A minibinder against a DUF695 domain-containing protein

Our target is a protein containing DUF695, a domain of unknown function. Its site is a patch of beta strands, with aromatic and aliphatic side chains, bordered by loops carrying charged residues and prolines.

Here is the target, which may be one domain of the full protein: MSDELPSGWDAWSEEPTRLVLVYRPDVFDAGEFPAPCLPTLYVTKGSRDRRPGRPDPDADDPWHVTLYLEPEIEGVTAVYDDRDAALGGALDLARDFAAGEFDYRSWYQVPRPAYLDRLDELTGRGT

And here is our starting binder, 65 residues in three helices: PSEREIGEEYVREFEREVAERGPESLAEVWWDFLERLQRELGPSERAFKIYFYVRITVMWEYFLQ

Here is the predicted structure of the unmutated complex.
């Protein structure tokens, strides 16, 4: 899994019904990439909400792929029939994000210039 | 202490602040708490692991729907 991820993406959690991918193209540059600037992909079977006490997902439940930016900005959401489709969709999203294909500045109602300028640098959108 | 143990303490602090300010303040408290984490932890790989543990826990428990 992790060796198949697009450039800059890493796997934080790999479970049968839940995967969490994080965008951190420079692992050791924490001083120049503040921790709150961590775009994240959530890949979950059944519900995006896995609160304590929720039943396990049913075999027929769909898979959700959700891209979040800091702090709680939901960017892209997609639904898939099975795990392989959801993984393919998540990898496509991760690749497109890292390639600067999304206008993520438009997702923010409050200015975040330091965060978004840094994202432009990492994804190449400012070029 | 481990990054997870430190992160769990921060999550408890976040939850106390939400309880004090009320659930309608959730996003504002979380935004303020992220700034606090950056200030208190500073830059490092260890700080990143603590930040991300707190972030995934809060997002999972409170924001993912």
């Amino acid at each position: 899994m992790s060796d198949e991820l697009p450039s800059g993406w890493d796997a934080w959690s790999e479970e049968p019904t839940r995967l969490v991918l994080v965008y951190r193209p420079d692992v050791f540059d924490a001083g120049e990439f503040p921790a709150p600037c961590l775009p994240t992909l959530y890949v979950t079977k059944g519900s995006r909400d896995r609160r304590p006490g929720r039943p396990d997902p049913d075999a027929d439940d769909p898979w959700h792929v959700t891209l979040y930016l800091e702090p709680e900005i939901e960017g892209v959401t997609a639904v898939y029939d099975d795990r392989d489709a959801a993984l393919g969709g998540a990898l496509d999203l991760a690749r497109d994000f890292a390639a600067g294909e999304f206008d993520y500045r438009s997702w923010y109602q409050v200015p975040r210039p330091a965060y978004l300028d840094r994202l432009d640098e990492l994804t190449g959108r400012g070029t | 202490p481990s990054e997870r143990e430190i992160g769990e303490e921060y999550v408890r602090e976040f939850e106390r602040e939400v309880a004090e300010r009320g659930p309608e303040s959730l996003a504002e408290v979380w935004w303020d708490f992220l700034e606090r984490l950056q200030r208190e932890l500073g830059p490092s790989e260890r700080a990143f692991k603590i930040y991300f543990y707190v972030r995934i826990t809060v997002m999972w428990e409170y924001f993912l729907q």

Every structure and every change in binding we discuss comes from computation, and none from measurement. Each trial mutates the best design so far, the current lead, and is compared with it.

Trial 1. We begin with Phe48→Ser and Leu64→Ala in the binder, a pair computed to be unfavorable. Phe48, in the third helix, rests against the target's Trp12, Arg24 and Leu38, while Leu64, just past that helix, meets the target's Tyr42 and Tyr68. Shrinking both plausibly removes nonpolar surface at both ends, and the variant has no reliable placement.

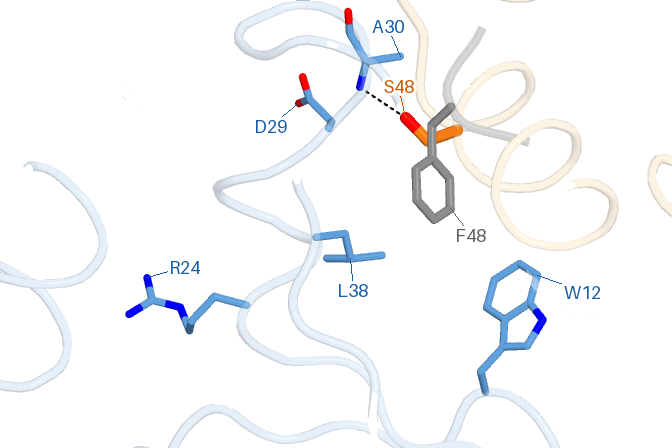
Phe48→Ser near the target's Trp12, Arg24 and Leu38, with the old side chain gray, the new one orange and target residues blue. The close-ups each come from a single predicted structure, whose polar contacts are dashed; the text goes by what most predictions agree on, which may be fewer bonds.

Trial 2. Glu45→Asn with Phe48→Tyr is computed to be unfavorable. The binder's Glu45 forms a salt bridge with the target's Arg24, which neutral asparagine cannot do, and tyrosine adds a hydroxyl to a closely packed ring. Either could hurt, but the binding arrangement is too uncertain to say which.

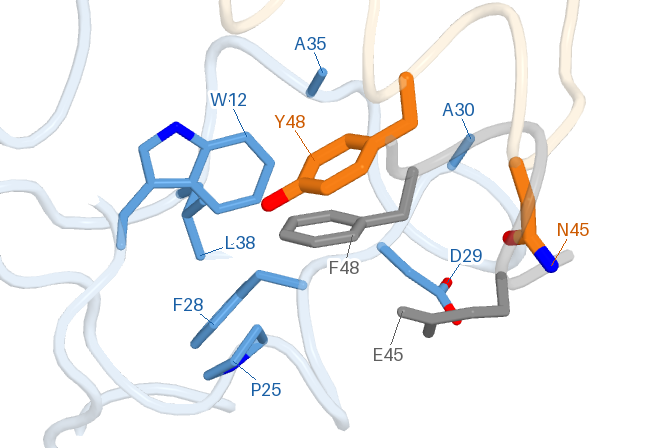
Phe48→Tyr and Glu45→Asn, with the target's Trp12, Phe28, Asp29 and Leu38.

Trial 3. Next come Glu15→Ala and Gln38→Leu, computed to be unfavorable together. The binder's Glu15, in the first helix, has no lasting target contact, and its Gln38, in the second, only grazes the target's Pro34 and Pro36. The variant cannot be positioned with confidence, and these sparse contacts do not explain why.

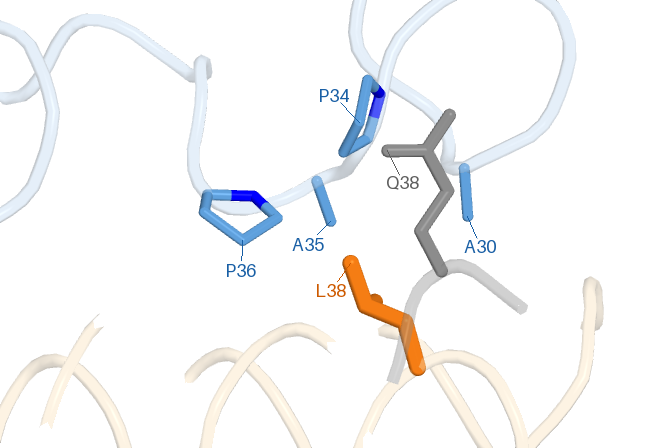
Gln38→Leu beside the target's Pro34, Ala35 and Pro36.

Trial 4. Combining Arg55→Gly and Met59→Leu is computed to be unfavorable. From the third helix, Arg55 hydrogen-bonds to the target's Thr40 and Leu38 backbone and forms a salt bridge with its Glu70. Met59 lies against the target's Tyr42, Tyr68 and Glu72. Glycine gives up that polar network and tends to weaken helices, while leucine branches where methionine is flexible. No clear binding mode emerges.

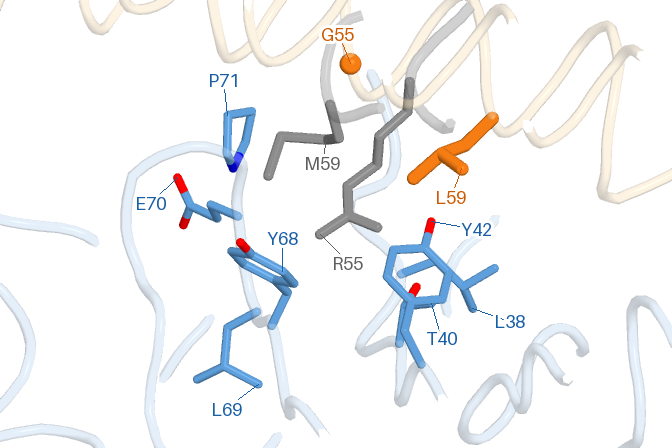
Arg55→Gly and Met59→Leu, with the target's Leu38, Thr40, Tyr42, Tyr68 and Glu70.

Trial 5. Trp31→Glu plus Arg55→Leu is computed to be unfavorable, and the complex is poorly defined. Trp31, in the binder's second helix, leans on the target's Glu70 and Arg112. The pair puts a negative charge near Glu70 while removing its positive partner, so repulsion may contribute.

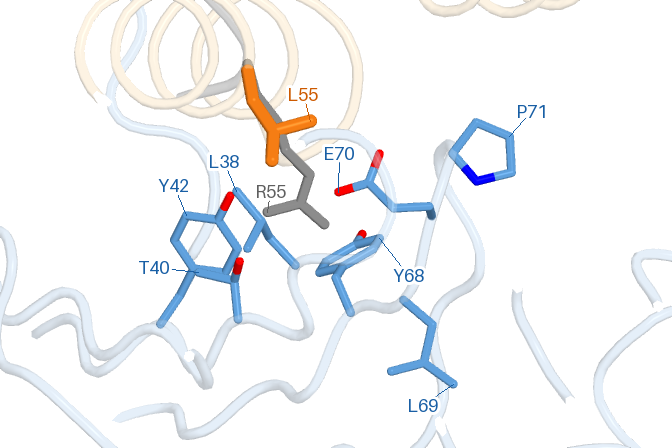
Arg55→Leu, laid onto the earlier design's pose, near the target's Leu38, Thr40 and Glu70.

Trial 6. With Gln65→Lys as its companion, Arg55→Leu is computed to be unfavorable, with no dependable placement. Leucine cannot supply arginine's hydrogen bonds or charge, the likelier cause. However, the binder's terminal Gln65 brushes the target's Arg48 and Arg51, where a positive lysine could also be unwelcome.

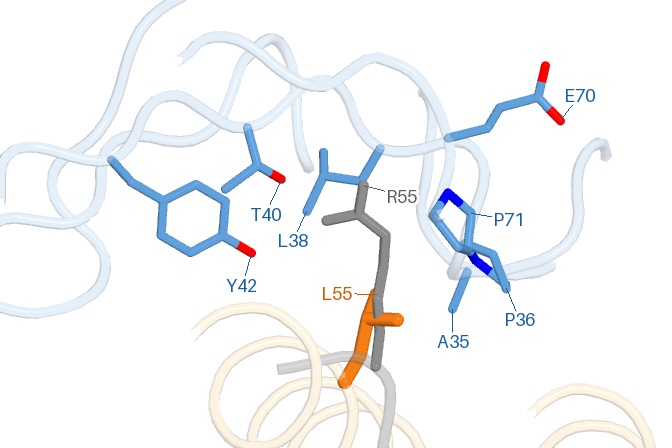
Arg55→Leu among the target's Pro36, Leu38, Thr40 and Glu70.

Trial 7. Phe48→Ser on its own is computed to be unfavorable. Losing the ring that lies against the target's Trp12, Arg24 and Leu38 is enough to leave the binder's position uncertain. We can infer that a small polar side chain serves this patch poorly.

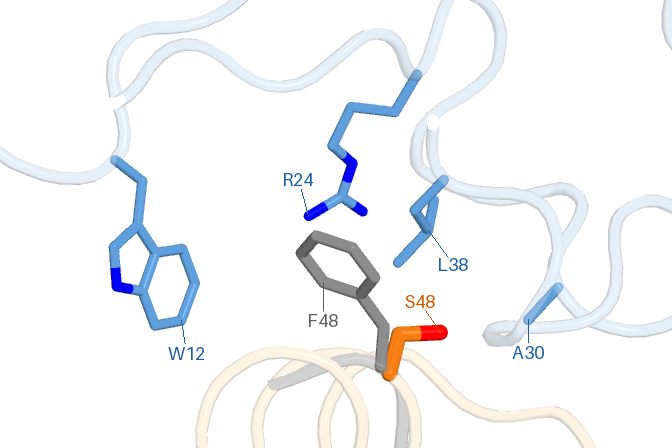
Phe48→Ser, laid onto the earlier design's pose, with the target's Trp12, Arg24 and Leu38.

Trial 8. Ile56→Tyr and Phe63→Asn, both in the third helix, are jointly computed to be unfavorable. Ile56 sits on the target's Tyr42, and Phe63 on its Glu72. Tyrosine may crowd the strands, and asparagine offers less packing surface, but without a trustworthy complex both remain guesses.

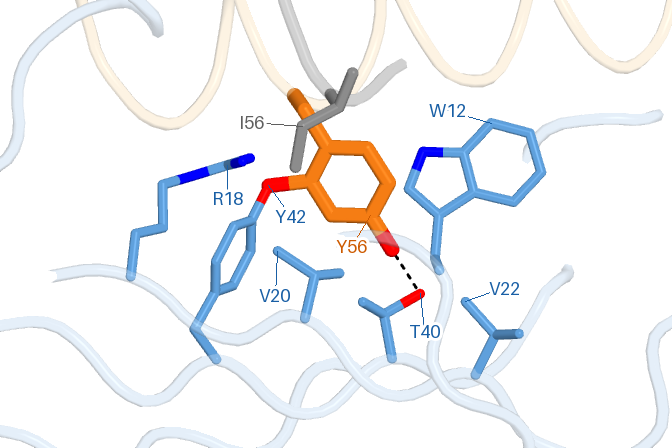
Ile56→Tyr facing the target's Arg18, Val20, Thr40 and Tyr42.

Trial 9. The double substitution Phe48→Tyr and Arg55→Tyr is computed to be unfavorable, and the binder finds no convincing fit. At position 48, a hydroxyl may suit the target's Trp12 and Leu38 poorly. At 55, tyrosine can hydrogen-bond but cannot replace the salt bridge to the target's Glu70.

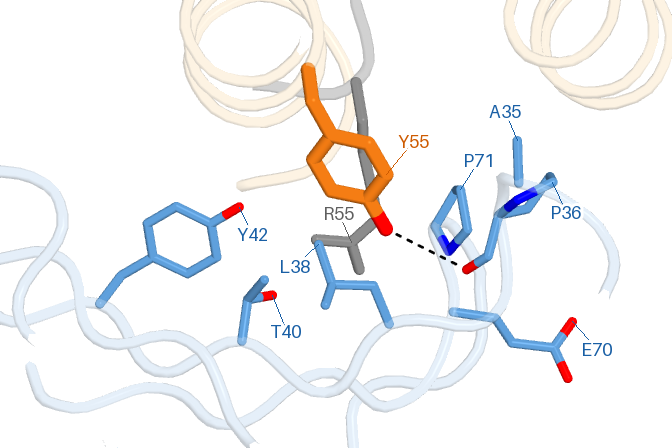
Arg55→Tyr near the target's Leu38, Thr40, Tyr42 and Glu70.

Trial 10. Pro43→Trp alongside Glu45→Asp is computed to be unfavorable. Pro43, in the loop before the binder's third helix, nestles against the target's Gly31, where tryptophan may be too bulky. Aspartate keeps the charge but may fall short of the target's Arg24. The arrangement is unresolved, so the starting design remains the current lead.

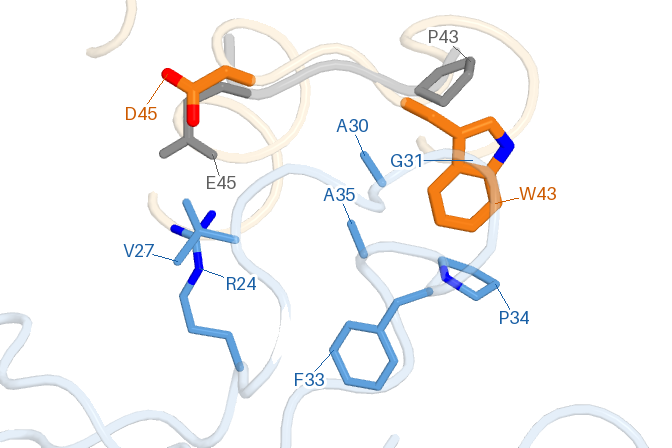
Pro43→Trp and Glu45→Asp, laid onto the earlier design's pose, with the target's Arg24, Ala30 and Gly31.

Trial 11. Now take Phe52→Met and Trp60→Asp, which are computed to be favorable. In the third helix, Phe52 covers the target's Trp12, Val20, Val22 and Thr40; methionine keeps Trp12 and Val22. Trp60 lies against the target's Tyr42 and Arg50, whereas aspartate forms a salt bridge with its Arg18. An acid plausibly suits this arginine-rich edge, though the credit belongs to the pair. Both mutations enter the current lead.

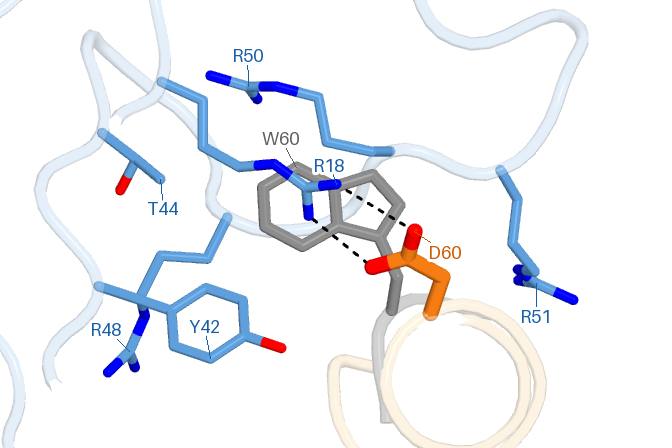
Trp60→Asp with the target's Arg18, Tyr42, Arg48 and Arg50.

Trial 12. Tyr53→Phe together with Phe63→Leu is computed to be strongly unfavorable. The binder's Tyr53 only skims the target's Trp12, while Phe63 now rests on the target's Pro71 and Glu72. Leucine lacks a flat face for the proline, though the lost hydroxyl at 53 could matter too. No credible complex results, and we keep neither mutation.

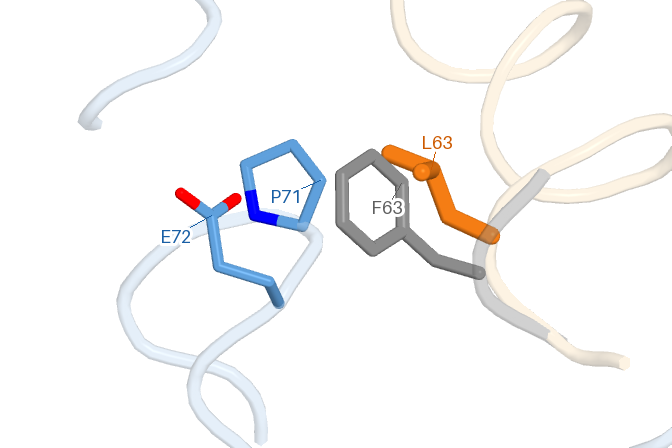
Phe63→Leu beside the target's Pro71 and Glu72.

Trial 13. Ala47→Gly with Asp60→Trp is computed to be unfavorable. Tryptophan trades the salt bridge for packing against the target's Arg18, Thr44, Ser47, Arg48 and Asp49. The binder shifts, gaining contacts with the target's Leu38 and Val20 but losing the bridge from Glu45 to the target's Arg24, and some packing by Phe48 and Met52. This fits a preference for aspartate at 60, although glycine at 47, which makes no persistent target contact, may loosen the helix.

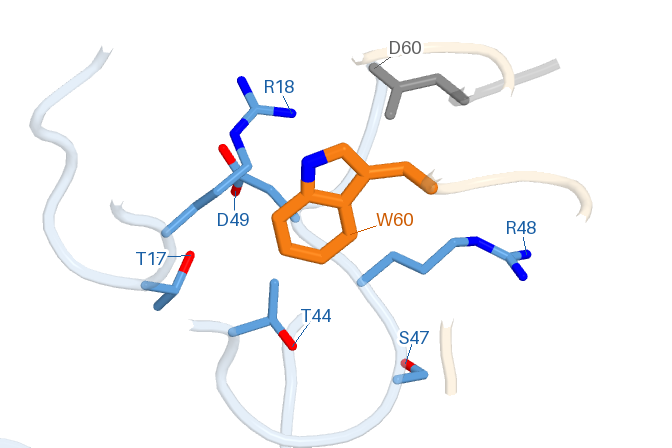
Asp60→Trp among the target's Arg18, Thr44, Ser47, Arg48 and Asp49.

Trial 14. The single mutation Leu64→Ile is computed to be favorable. Leucine contacts the target's Tyr42 and Tyr68; isoleucine contacts Tyr42 and Arg48, and its backbone hydrogen-bonds to the target's Arg51. The binder's Glu61 backbone also gains a bond to Arg51, while Gln65 loses one. Branching nearer the backbone may seat the tail better against this loop. Ile64 joins the current lead.

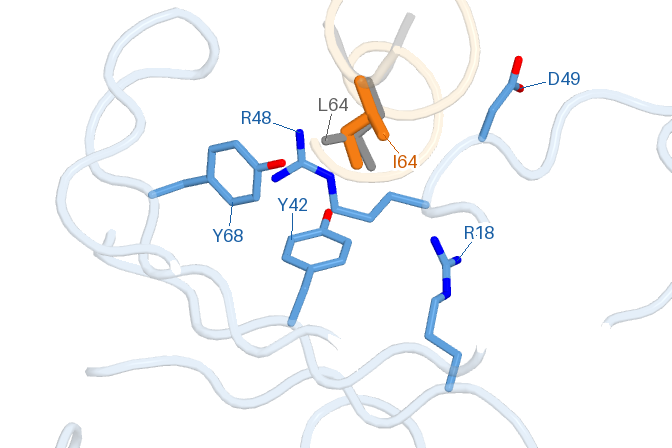
Leu64→Ile with the target's Tyr42, Arg48 and Tyr68.

Trial 15. Ser25→Arg and Tyr51→His are computed to be favorable as a pair. Binder position 25, in a loop, has no regular target contact before or after. In the third helix, histidine retains tyrosine's packing on the target's Leu38 and adds a hydrogen bond to Glu70, the likelier source of the gain. The binder's Trp30 bonds to the target's Pro71 backbone, Trp31 moves from Glu70 to Pro71, and Leu34 meets Glu70, while Met59 and Phe63 leave Pro71. We carry both mutations forward.

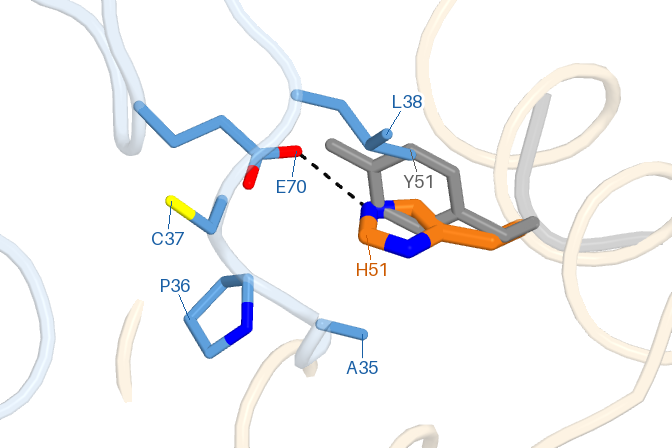
Tyr51→His near the target's Pro36, Leu38 and Glu70.

Trial 16. Ala27→Asn combined with Glu61→Leu is computed to be unfavorable. In the binder's second helix, Asn27 presses on the target's Glu72, which alanine hardly reaches. Leu61 keeps the backbone bond to the target's Arg51 but gives up a complementary charge. The previous trial's rearrangement around the target's Pro71 and Glu70 reverses, including loss of Trp30's hydrogen bond, which may explain the setback.

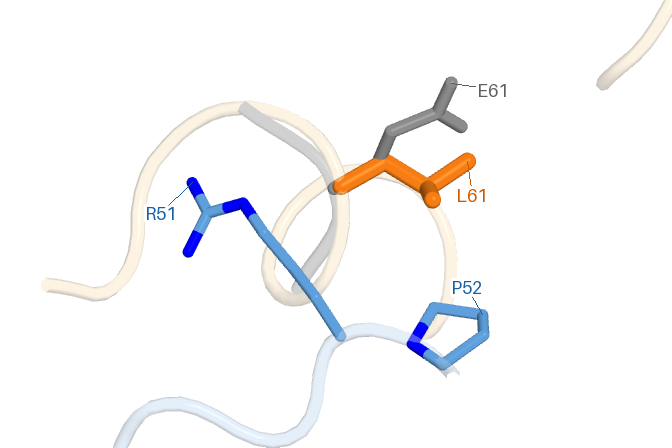
Glu61→Leu beside the target's Arg51 and Pro52.

The best design overall is therefore that of trial 15, carrying Ser25→Arg, Tyr51→His, Phe52→Met, Trp60→Asp and Leu64→Ile. It is computed to be far more favorable than the start, with a confidently predicted interface.

Its sequence is: PSEREIGEEYVREFEREVAERGPERLAEVWWDFLERLQRELGPSERAFKIHMYVRITVMDEYFIQ

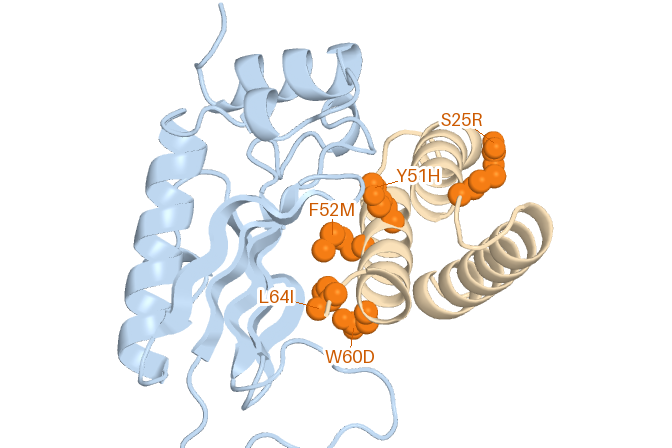
The final complex, with the target pale blue, the binder pale orange and side chains that differ from the start as orange spheres.

So what does this target want? The predictions favor a third helix with nonpolar side chains along the strands: Phe48 and Met52 on the target's Trp12 and Val22, Ile56 on Tyr42 and Met59 on Tyr68, followed by a branched Ile64 in the tail. They favor matched polar partners too: Glu45 for the target's Arg24, Asp60 for its Arg18, His51 for its Glu70, and Arg55 for Glu70, Thr40 and the Leu38 backbone. The binder's Trp30, Trp31 and Phe63 provide aromatic cover around the target's Pro71 and Glu72.

The predictions disfavor a small polar residue at binder position 48, and variants that remove Arg55's charge, alter Glu45, lose the ring at 63 or restore tryptophan at 60. Only Phe48→Ser and Leu64→Ile are tested alone, so the other preferences are inferences from paired mutations and modelled contacts.